Client: The starting design is a minibinder of 91 residues, set against an HU family DNA-binding protein from Parabacteroides goldsteinii. HU proteins bind and help compact bacterial DNA. These are the two chains.
Target sequence: MEKKKNLVSEISDMSGVSQKYVKAVIAALPVAIKNQLNENEKLNILGFGAFKKVHNGPVERRNPATGEKFISEEKDVLKFKASPTFSF
Starting binder sequence: SNDDKKDNKKALKVLKKLAQELAPKVLAVSPKDKKKREKITKKIIKKYLKKAKSKKAKKYLREFLKNAKKGYSFLIILLEILIAIAILAAS

The predicted pose of the binder on its target:
């Protein structure tokens, strides 16, 4: 399941692109997506799906044990929605 | 239809050739030189769009070019091309 060479080999075979270049794309993909989302809030990858950077907080909350108010951590999170064309 | 299946096969051949040319030429350029990578990416996509005879290939190539003009990195563009190849191969 976790062996990248199966995915790399499959893409290489389908496309005719050597495994060297397929590996380079896959290895750089997390950073490339992150950089694109830092430039924009959204990234749609044709035929695959859409990534969205969502900004959470800071939000006032209460400690349930003491009732004391505090400010929750400010945080960016990643959401993903698969293209409707994915079907099983 | 039979016409759609023939067009899919033509599109698959075009996109395979595109990926096989694009990947080595752009990856040979330093990743720090984003401007040069973008220029070569657009140039090669435009070349294939001008020559493409398949309607489906033209549709994909226009989308790849649009995203390249929006500032999508080369890696995302190549990923889109690879995904399109997989879709066409499965159809």
């Amino acid at each position: 399941m976790e062996k990248k060479k199966n995915l790399v080999s499959e893409i290489s075979d389908m496309s005719g692109v050597s495994q060297k270049y397929v590996k380079a794309v896959i290895a750089a993909l997390p950073v490339a997506i992150k950089n694109q989302l830092n430039e924009n809030e959204k990234l749609n990858i044709l035929g695959f799906g859409a990534f969205k950077k969502v900004h959470n907080g800071p939000v006032e909350r209460r400690n349930p044990a003491t009732g004391e108010k505090f400010i929750s951590e400010e945080k960016d999170v990643l959401k993903f929605k698969a293209s409707p064309t994915f079907s099983f | 239809s039979n016409d759609d299946k023939k067009d899919n096969k033509k599109a698959l051949k075009v996109l395979k050739k595109l990926a096989q040319e694009l990947a080595p030429k752009v990856l040979a350029v330093s990743p720090k030189d984003k401007k040069k990578r973008e220029k070569i990416t657009k140039k090669i996509i435009k070349k294939y769009l001008k020559k493409a005879k398949s309607k489906k290939a033209k549709k994909y190539l226009r989308e790849f070019l649009k995203n390249a003009k929006k500032g999508y990195s080369f890696l995302i563009i190549l990923l889109e091309i690879l995904i399109a190849i997989a879709i066409l191969a499965a159809s």
How does the design sit on the target?

Consultant: Mainly through helix 4 of the binder, with help from helices 1 and 3 and the loop before helix 4. Structures and verdicts on binding here both come from computation, not from laboratory measurement. On helix 4, binder Leu75, Ile76, Leu78 and Leu79 lie along a nonpolar strip that includes target Val25, Ala28, Leu29, Ala32, Leu43 and Ile45. Further along, Leu82 meets target Ile11, Ile83 meets Gly47 and Phe48, and Ile85 and Ala86 reach Met14. The side chain of binder Glu80 hydrogen-bonds to the backbone of target Leu46, a residue also covered by Tyr60, Glu63 and Phe64 of helix 3. On helix 1, binder Gln20 hydrogen-bonds to the backbone of target Ser15, while Ala23, Pro24 and Leu27 cover target Tyr21. This design is the first parent.

Client: The first trial is I76M, near the start of helix 4. It trades a branched nonpolar side chain for a longer, more flexible one. What happens?

Consultant: I76M is predicted to be strongly deleterious, so the parent stays. Binder Ile76 touches target Gln36, Leu43 and Ile45, whereas Met76 has no reliably modelled position. Both residues are nonpolar, so the likelier problem is the change in shape and flexibility.

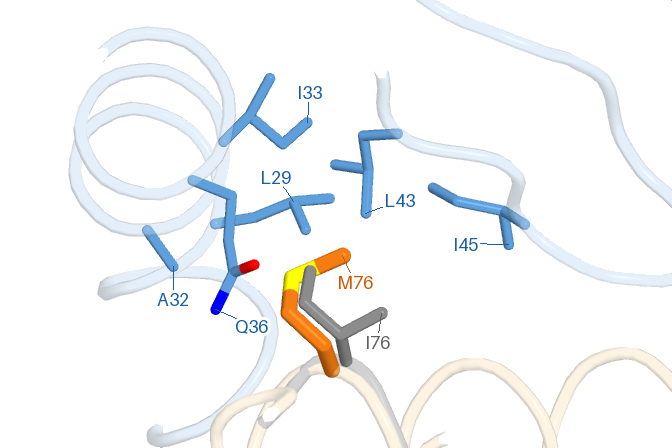
Close-up of I76M, with the old side chain in gray, the new one in orange and target residues including Gln36, Leu43 and Ile45 in blue. Here and below, any dashes link polar atoms that lie close in one sampled model; the text goes by what most predictions agree on, which may be fewer bonds.

Client: How about E80D, in helix 4? The negative charge stays, but the side chain is shorter.

Consultant: E80D is predicted to weaken binding greatly, and the parent is kept. In the parent, the Glu80 side chain hydrogen-bonds to the backbone of target Leu46 and rests against Ile45 and Leu46. Asp80 cannot be placed with confidence. Charge alone does not seem to be enough here; the lost length probably matters.

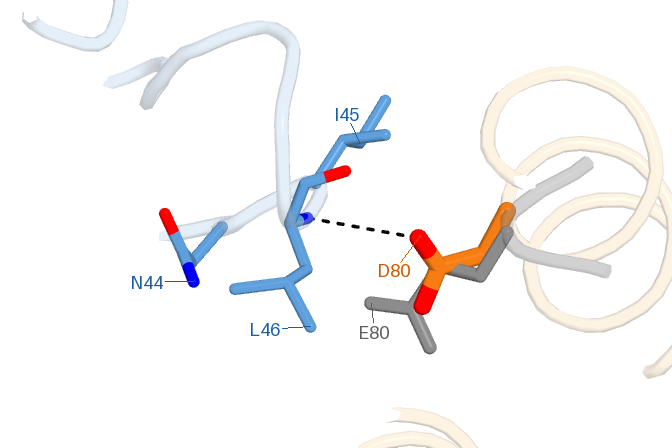
Close-up of E80D beside target Asn44, Ile45 and Leu46.

Client: Q20L is an edit in helix 1 that swaps a polar side chain for a nonpolar one of similar size. Does the model accept it?

Consultant: No, Q20L is predicted to impair binding, and it is dropped. Binder Gln20 hydrogen-bonds to the backbone of target Ser15 and touches Gly16 and Val17. Leu20 keeps only Val17, and binder Leu75 also loses target Ala28 and Ala32. The likely cost is the polar group, since leucine cannot make that hydrogen bond.

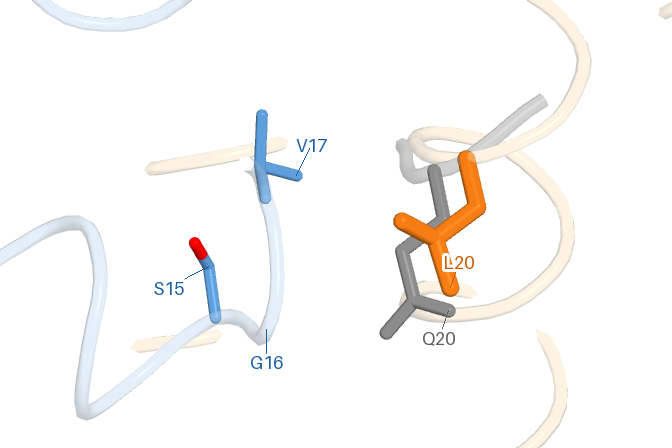
Close-up of Q20L beside target Ser15, Gly16 and Val17.

Client: K16A, also in helix 1, removes a long, positively charged side chain. What is the outcome?

Consultant: K16A is predicted to be neutral, so the parent does not change. Binder Lys16 lies against target Ser15, and Ala16 hardly reaches it. That single contact appears to contribute little.

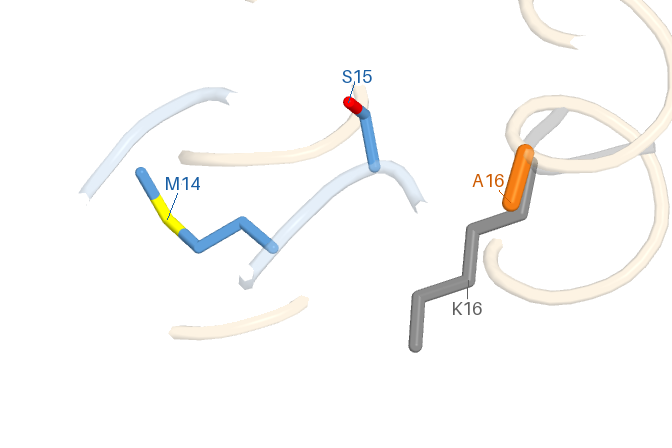
Close-up of K16A beside target Met14 and Ser15.

Client: The edit L82Y puts a large aromatic ring with a hydroxyl group in the middle of helix 4. How does it fare?

Consultant: L82Y is predicted to diminish binding, and the parent stands. The contacts alone would suggest otherwise: binder Leu82 meets only target Ile11, while Tyr82 meets Ile11, Ser15, Val22 and Val25, and binder Leu27 gains Ala24. One possible reason is that the polar hydroxyl is poorly suited to mostly nonpolar surroundings.

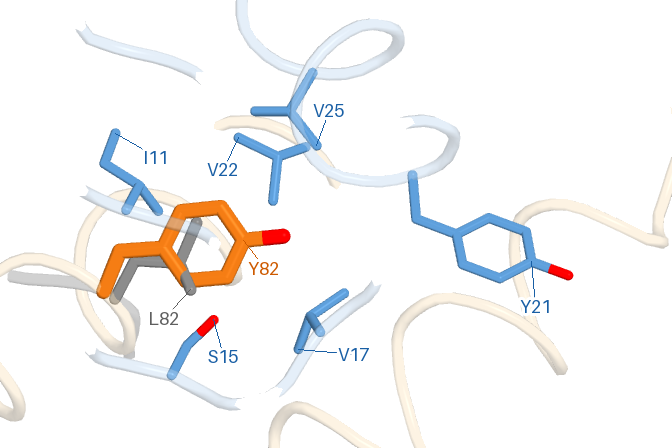
Close-up of L82Y beside target residues including Ile11, Ser15, Val22 and Val25.

Client: Back at position 20, Q20N keeps the same polar group on a shorter side chain. Is that any different?

Consultant: Q20N is also predicted to be deleterious, and it is not carried forward. Asn20 still hydrogen-bonds to the backbone of target Ser15 and still touches Val17, but its contact with Gly16 is gone, as is that between binder Leu75 and target Ala32. The shorter reach may explain the loss, which would mean that the hydrogen bond is not sufficient by itself.

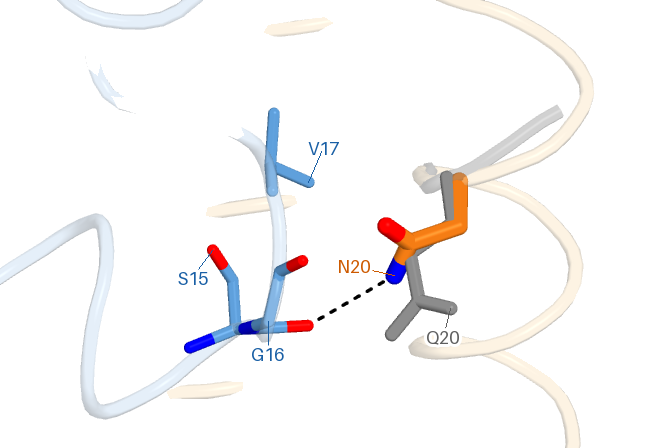
Close-up of Q20N beside target Ser15, Gly16 and Val17.

Client: A19E replaces a very small side chain in helix 1 with a long, negatively charged one. What does the prediction say?

Consultant: A19E is predicted to impair binding severely, and the parent remains. Binder Ala19 sits at the edge of contact with target Val17, and the model finds no dependable placement for Glu19. Adding both bulk and charge at a tight spot is the probable trouble, though this edit cannot separate the two.

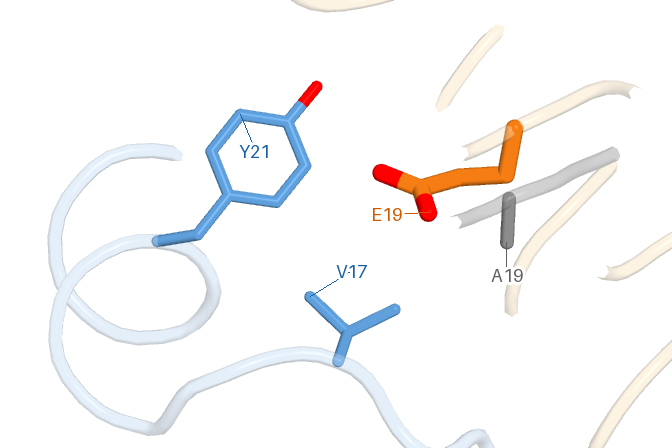
Close-up of A19E beside target Val17 and Tyr21.

Client: In E80I, a branched nonpolar side chain takes the place of the charged one. Does position 80 allow that?

Consultant: E80I is predicted to weaken binding, so Glu80 stays in the parent. Ile80 still touches target Ile45 but loses Leu46, along with the hydrogen bond to its backbone. Nearby, binder Tyr72 loses its hydrogen bond to the backbone of target Asn44, and Phe64 loses Leu46. New contacts from Lys59, Tyr72 and Ile76 do not make up for this. The loss of a polar side chain is a plausible cause.

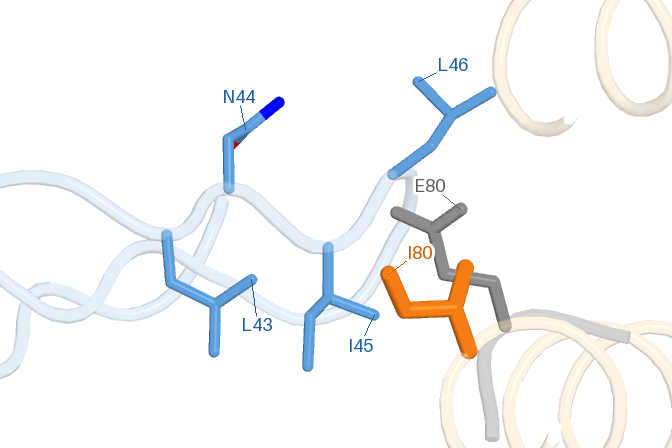
Close-up of E80I beside target Leu43, Asn44, Ile45 and Leu46.

Client: E63Q, in helix 3, removes a negative charge while nearly preserving size. What follows?

Consultant: E63Q is predicted to leave binding about where it was, and the parent is unchanged. Binder Gln63 keeps the contact with target Leu46 that Glu63 makes, so the charge seems to matter little. Binder Ser73 also gains a hydrogen bond to target Gln36, with no visible benefit.

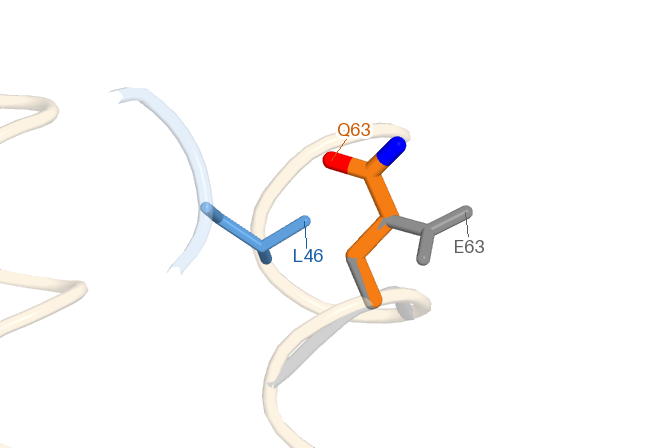
Close-up of E63Q beside target Leu46.

Client: S73N is in the loop just before helix 4, where a small polar residue becomes a somewhat larger one. How does that turn out?

Consultant: S73N makes no real difference in the prediction, and the parent is retained. Binder Ser73 lies at the margin of target Ala32 and Gln36. Asn73 settles against Ala32, and its own backbone hydrogen-bonds to Gln36. These added contacts bring no predicted gain.

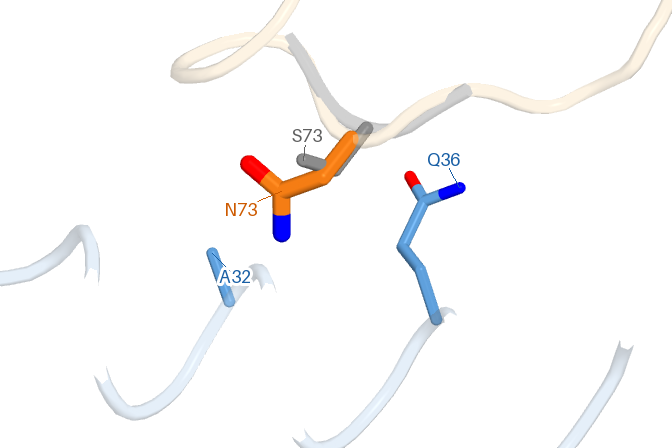
Close-up of S73N beside target Ala32 and Gln36.

Client: I85L, toward the end of helix 4, exchanges two nonpolar side chains of equal size but different branching. Is it a small matter?

Consultant: Not in the model: I85L is predicted to be strongly deleterious, and the parent stays. Binder Ile85 touches target Met14 and Ser15, but Leu85 touches only Ser15. Binder Gln20 moves its hydrogen bond from the backbone of target Ser15 to that of Gly16, and Leu75 loses Ala28. As size and polarity are matched, the shape of the side chain is the likely issue.

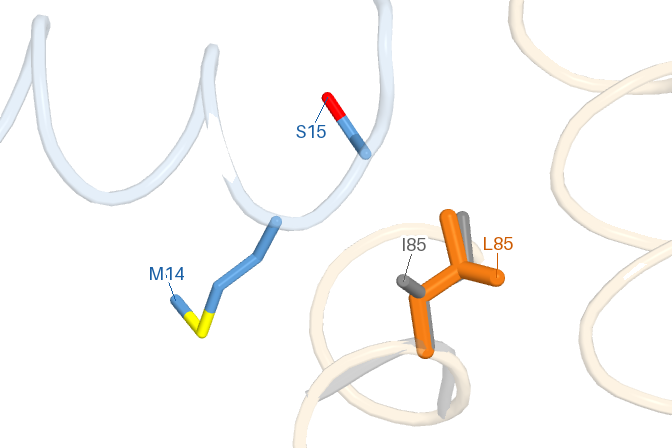
Close-up of I85L beside target Met14 and Ser15.

Client: The edit P24L replaces a rigid ring in helix 1 with a flexible nonpolar side chain. What is predicted?

Consultant: P24L is predicted to diminish binding, and Pro24 remains in the parent. Both the old and the new side chain rest on target Tyr21, so the contacts do not explain the result.

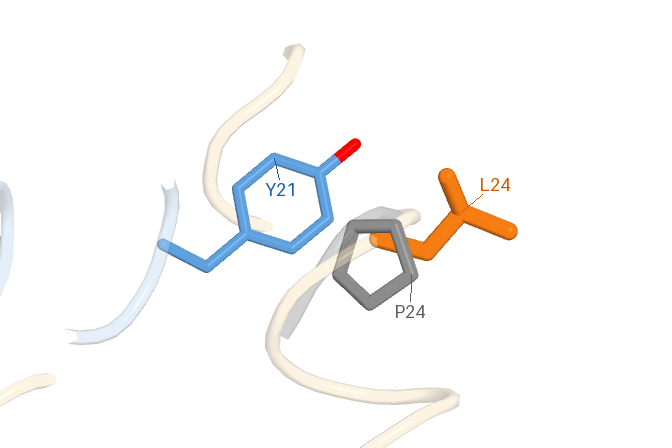
Close-up of P24L beside target Tyr21.

Client: L82F returns to position 82 with an aromatic ring that has no hydroxyl. Where does it land?

Consultant: L82F is predicted to strengthen binding, and it becomes the new parent. Phe82 keeps target Ile11, which Leu82 already touches, and adds Ser15 and Val17. Compared with L82Y, it suggests that a large ring suits this site when it is wholly nonpolar.

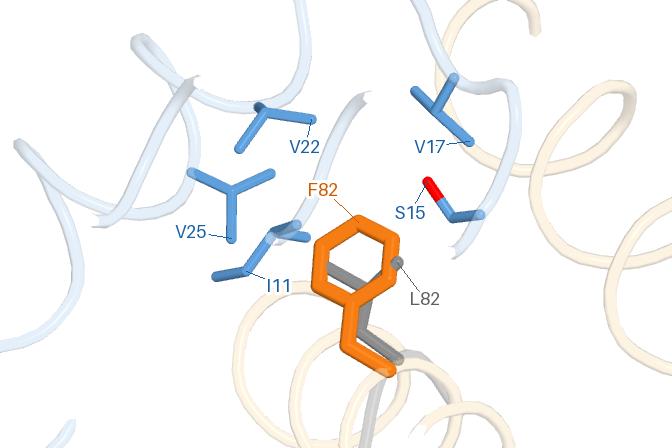
Close-up of L82F beside target residues including Ile11, Ser15 and Val17.

Client: With Phe82 now in the parent, K16R keeps the positive charge in helix 1 on a larger side chain. Any effect?

Consultant: K16R is predicted to be neutral, and the parent carries on with Lys16. The Arg16 side chain stays against target Ser15 and gains a hydrogen bond to the backbone of Met14, yet the prediction hardly moves. Together with K16A, this suggests a position that contributes little.

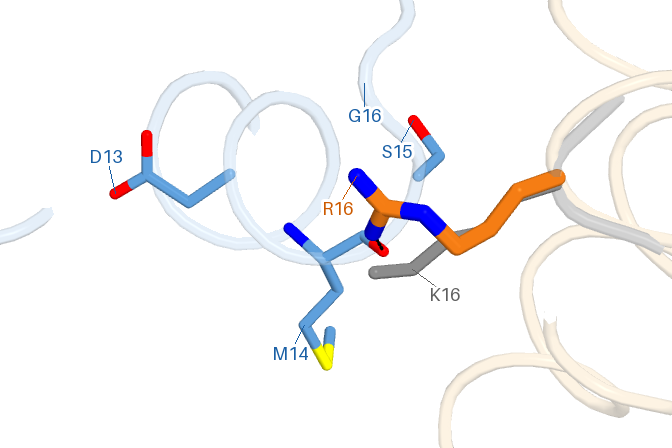
Close-up of K16R beside target residues including Met14 and Ser15.

Client: I76F puts a bulky aromatic ring at position 76. How does it compare with the parent?

Consultant: I76F is predicted to be far worse for binding, so Ile76 stays. In this parent, Ile76 touches target Leu43; Phe76 reaches Ala32, Ile33, Gln36 and Leu43. Meanwhile binder Glu63 and Phe64 lose target Leu46, and Tyr72 loses Leu43. The ring is probably too large, gaining its own contacts at the expense of its neighbours'.

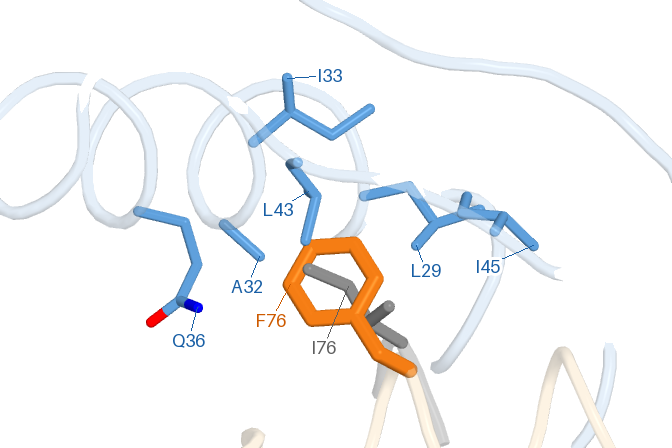
Close-up of I76F beside target residues including Ala32, Ile33, Gln36 and Leu43.

Client: S73F tests a large aromatic side chain in the loop before helix 4. What does it do?

Consultant: S73F is predicted to impair binding, and the parent is kept. The backbone of residue 73 holds its hydrogen bond to target Gln36 either way, while the Phe73 ring lies against target Asn35 and Glu39. A nonpolar ring beside polar and charged residues is a doubtful match, which may account for the drop. Binder Leu75 also loses target Ala28, though Ile76 gains Ala32 and Phe82 gains Val25.

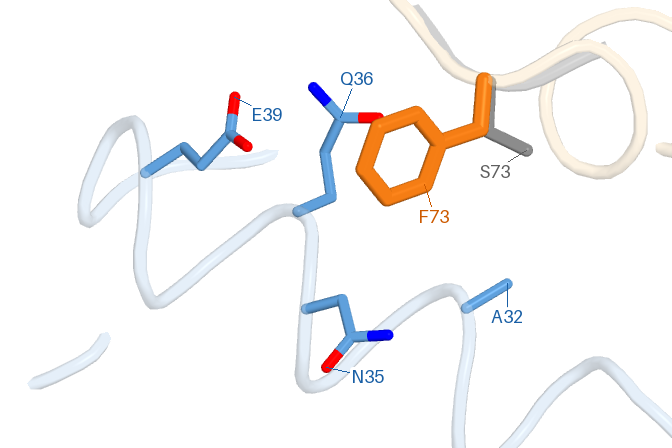
Close-up of S73F beside target Ala32, Asn35, Gln36 and Glu39.

Client: E80H offers position 80 a polar aromatic ring instead of a flexible acid. Does it serve?

Consultant: E80H is predicted to weaken binding, and Glu80 stays. His80 preserves the contacts with target Ile45 and Leu46 and the hydrogen bond to the Leu46 backbone, so its own contacts do not explain the result. Changes around it are mixed: binder Phe64 loses Leu46, Leu79 loses Ile45 and Ile83 loses Gly47, while Tyr60, Tyr72 and Ile76 each gain a contact.

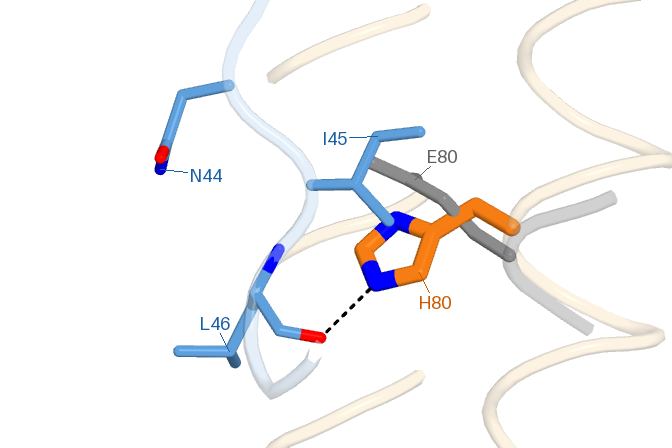
Close-up of E80H beside target Asn44, Ile45 and Leu46.

Client: G71D adds a negatively charged side chain in the loop before helix 4. What changes?

Consultant: Very little; G71D is predicted to be neutral, and the parent is unaltered. Both Gly71 and Asp71 are only marginally near target Gln36. A charge this far from the target probably has little to act on.

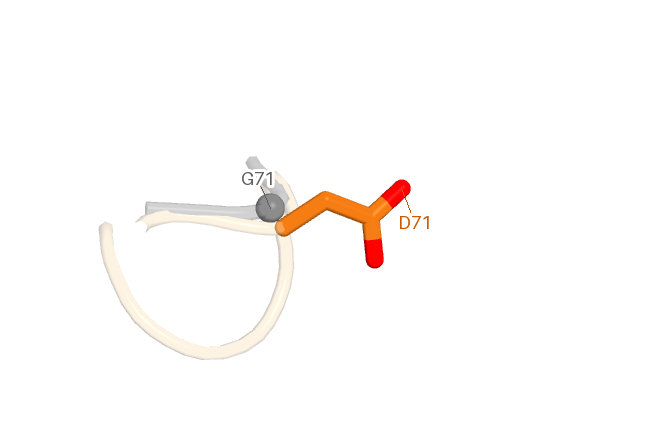
Close-up of G71D, where no target residue is near enough to be drawn.

Client: L75P places a compact, rigid ring near the start of helix 4, in place of a flexible nonpolar side chain. What is the verdict?

Consultant: L75P is predicted to improve binding, and it becomes the parent. Leu75 touches target Val25, Ala28 and Ala32; Pro75 keeps both alanines and trades Val25 for Leu29. Binder Ile76 gains Ala32 and Phe82 gains Val22, though the Ser73 backbone loses its hydrogen bond to target Gln36. A compact nonpolar residue seems to suit this alanine-lined surface.

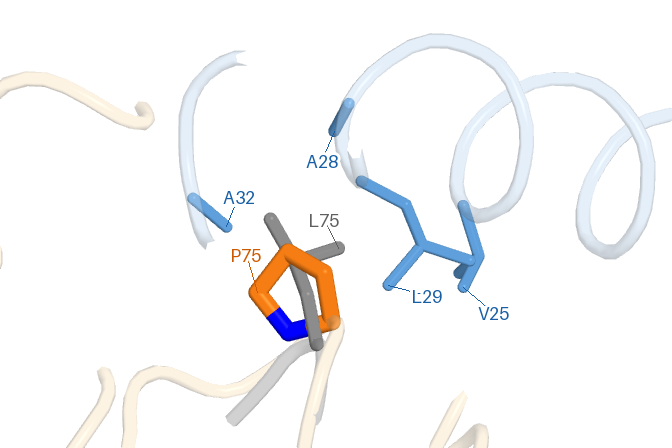
Close-up of L75P beside target Val25, Ala28, Leu29 and Ala32.

Client: Which design is the overall best, then, and what sets it apart from the start?

Consultant: It is the latest parent, which carries L82F + L75P and is predicted to bind far better than the starting design. Each edit is predicted to be beneficial when added to its own parent.
Final binder sequence: SNDDKKDNKKALKVLKKLAQELAPKVLAVSPKDKKKREKITKKIIKKYLKKAKSKKAKKYLREFLKNAKKGYSFPIILLEIFIAIAILAAS

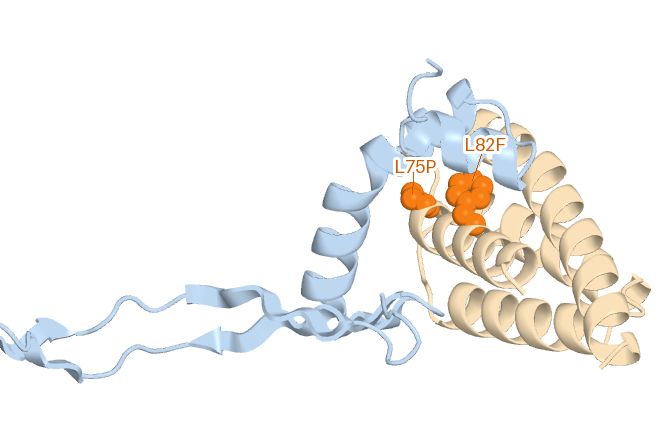
The whole final complex, with the target in pale blue, the binder in pale orange and the side chains that differ from the start as orange spheres.

Client: What does this target want from a binder?

Consultant: The predictions favor a nonpolar helix 4 with closely fitted shapes. At position 76 they favor isoleucine, as both a flexible methionine and a bulky phenylalanine cost a great deal. Position 85 also favors isoleucine, even over leucine. Position 82 has room for a large ring against target Ile11, Ser15, Val17 and Val22, but phenylalanine is favored and tyrosine is not. At position 75, proline does better than leucine against target Ala28, Leu29 and Ala32.

Polar side chains matter at two places. Position 80 favors glutamate near target Ile45 and Leu46: aspartate, isoleucine and histidine all do worse, and histidine does so despite keeping the hydrogen bond. Position 20 favors glutamine, which combines a hydrogen bond to the Ser15 backbone with contact at Gly16; leucine and asparagine each fall short. In helix 1, position 19 is best left small rather than given a glutamate, and proline is preferred to leucine at position 24, for reasons the contacts leave open.

Other positions are more forgiving. Position 16 accepts lysine, alanine or arginine, position 63 accepts glutamate or glutamine, and position 71 accepts glycine or aspartate. Position 73 takes serine or asparagine, but not a large phenylalanine. The broader caution is against counting contacts: L82Y, I76F and S73F all add some at the edited residue and are still predicted to weaken binding. Whether any of these designs binds in reality remains unknown.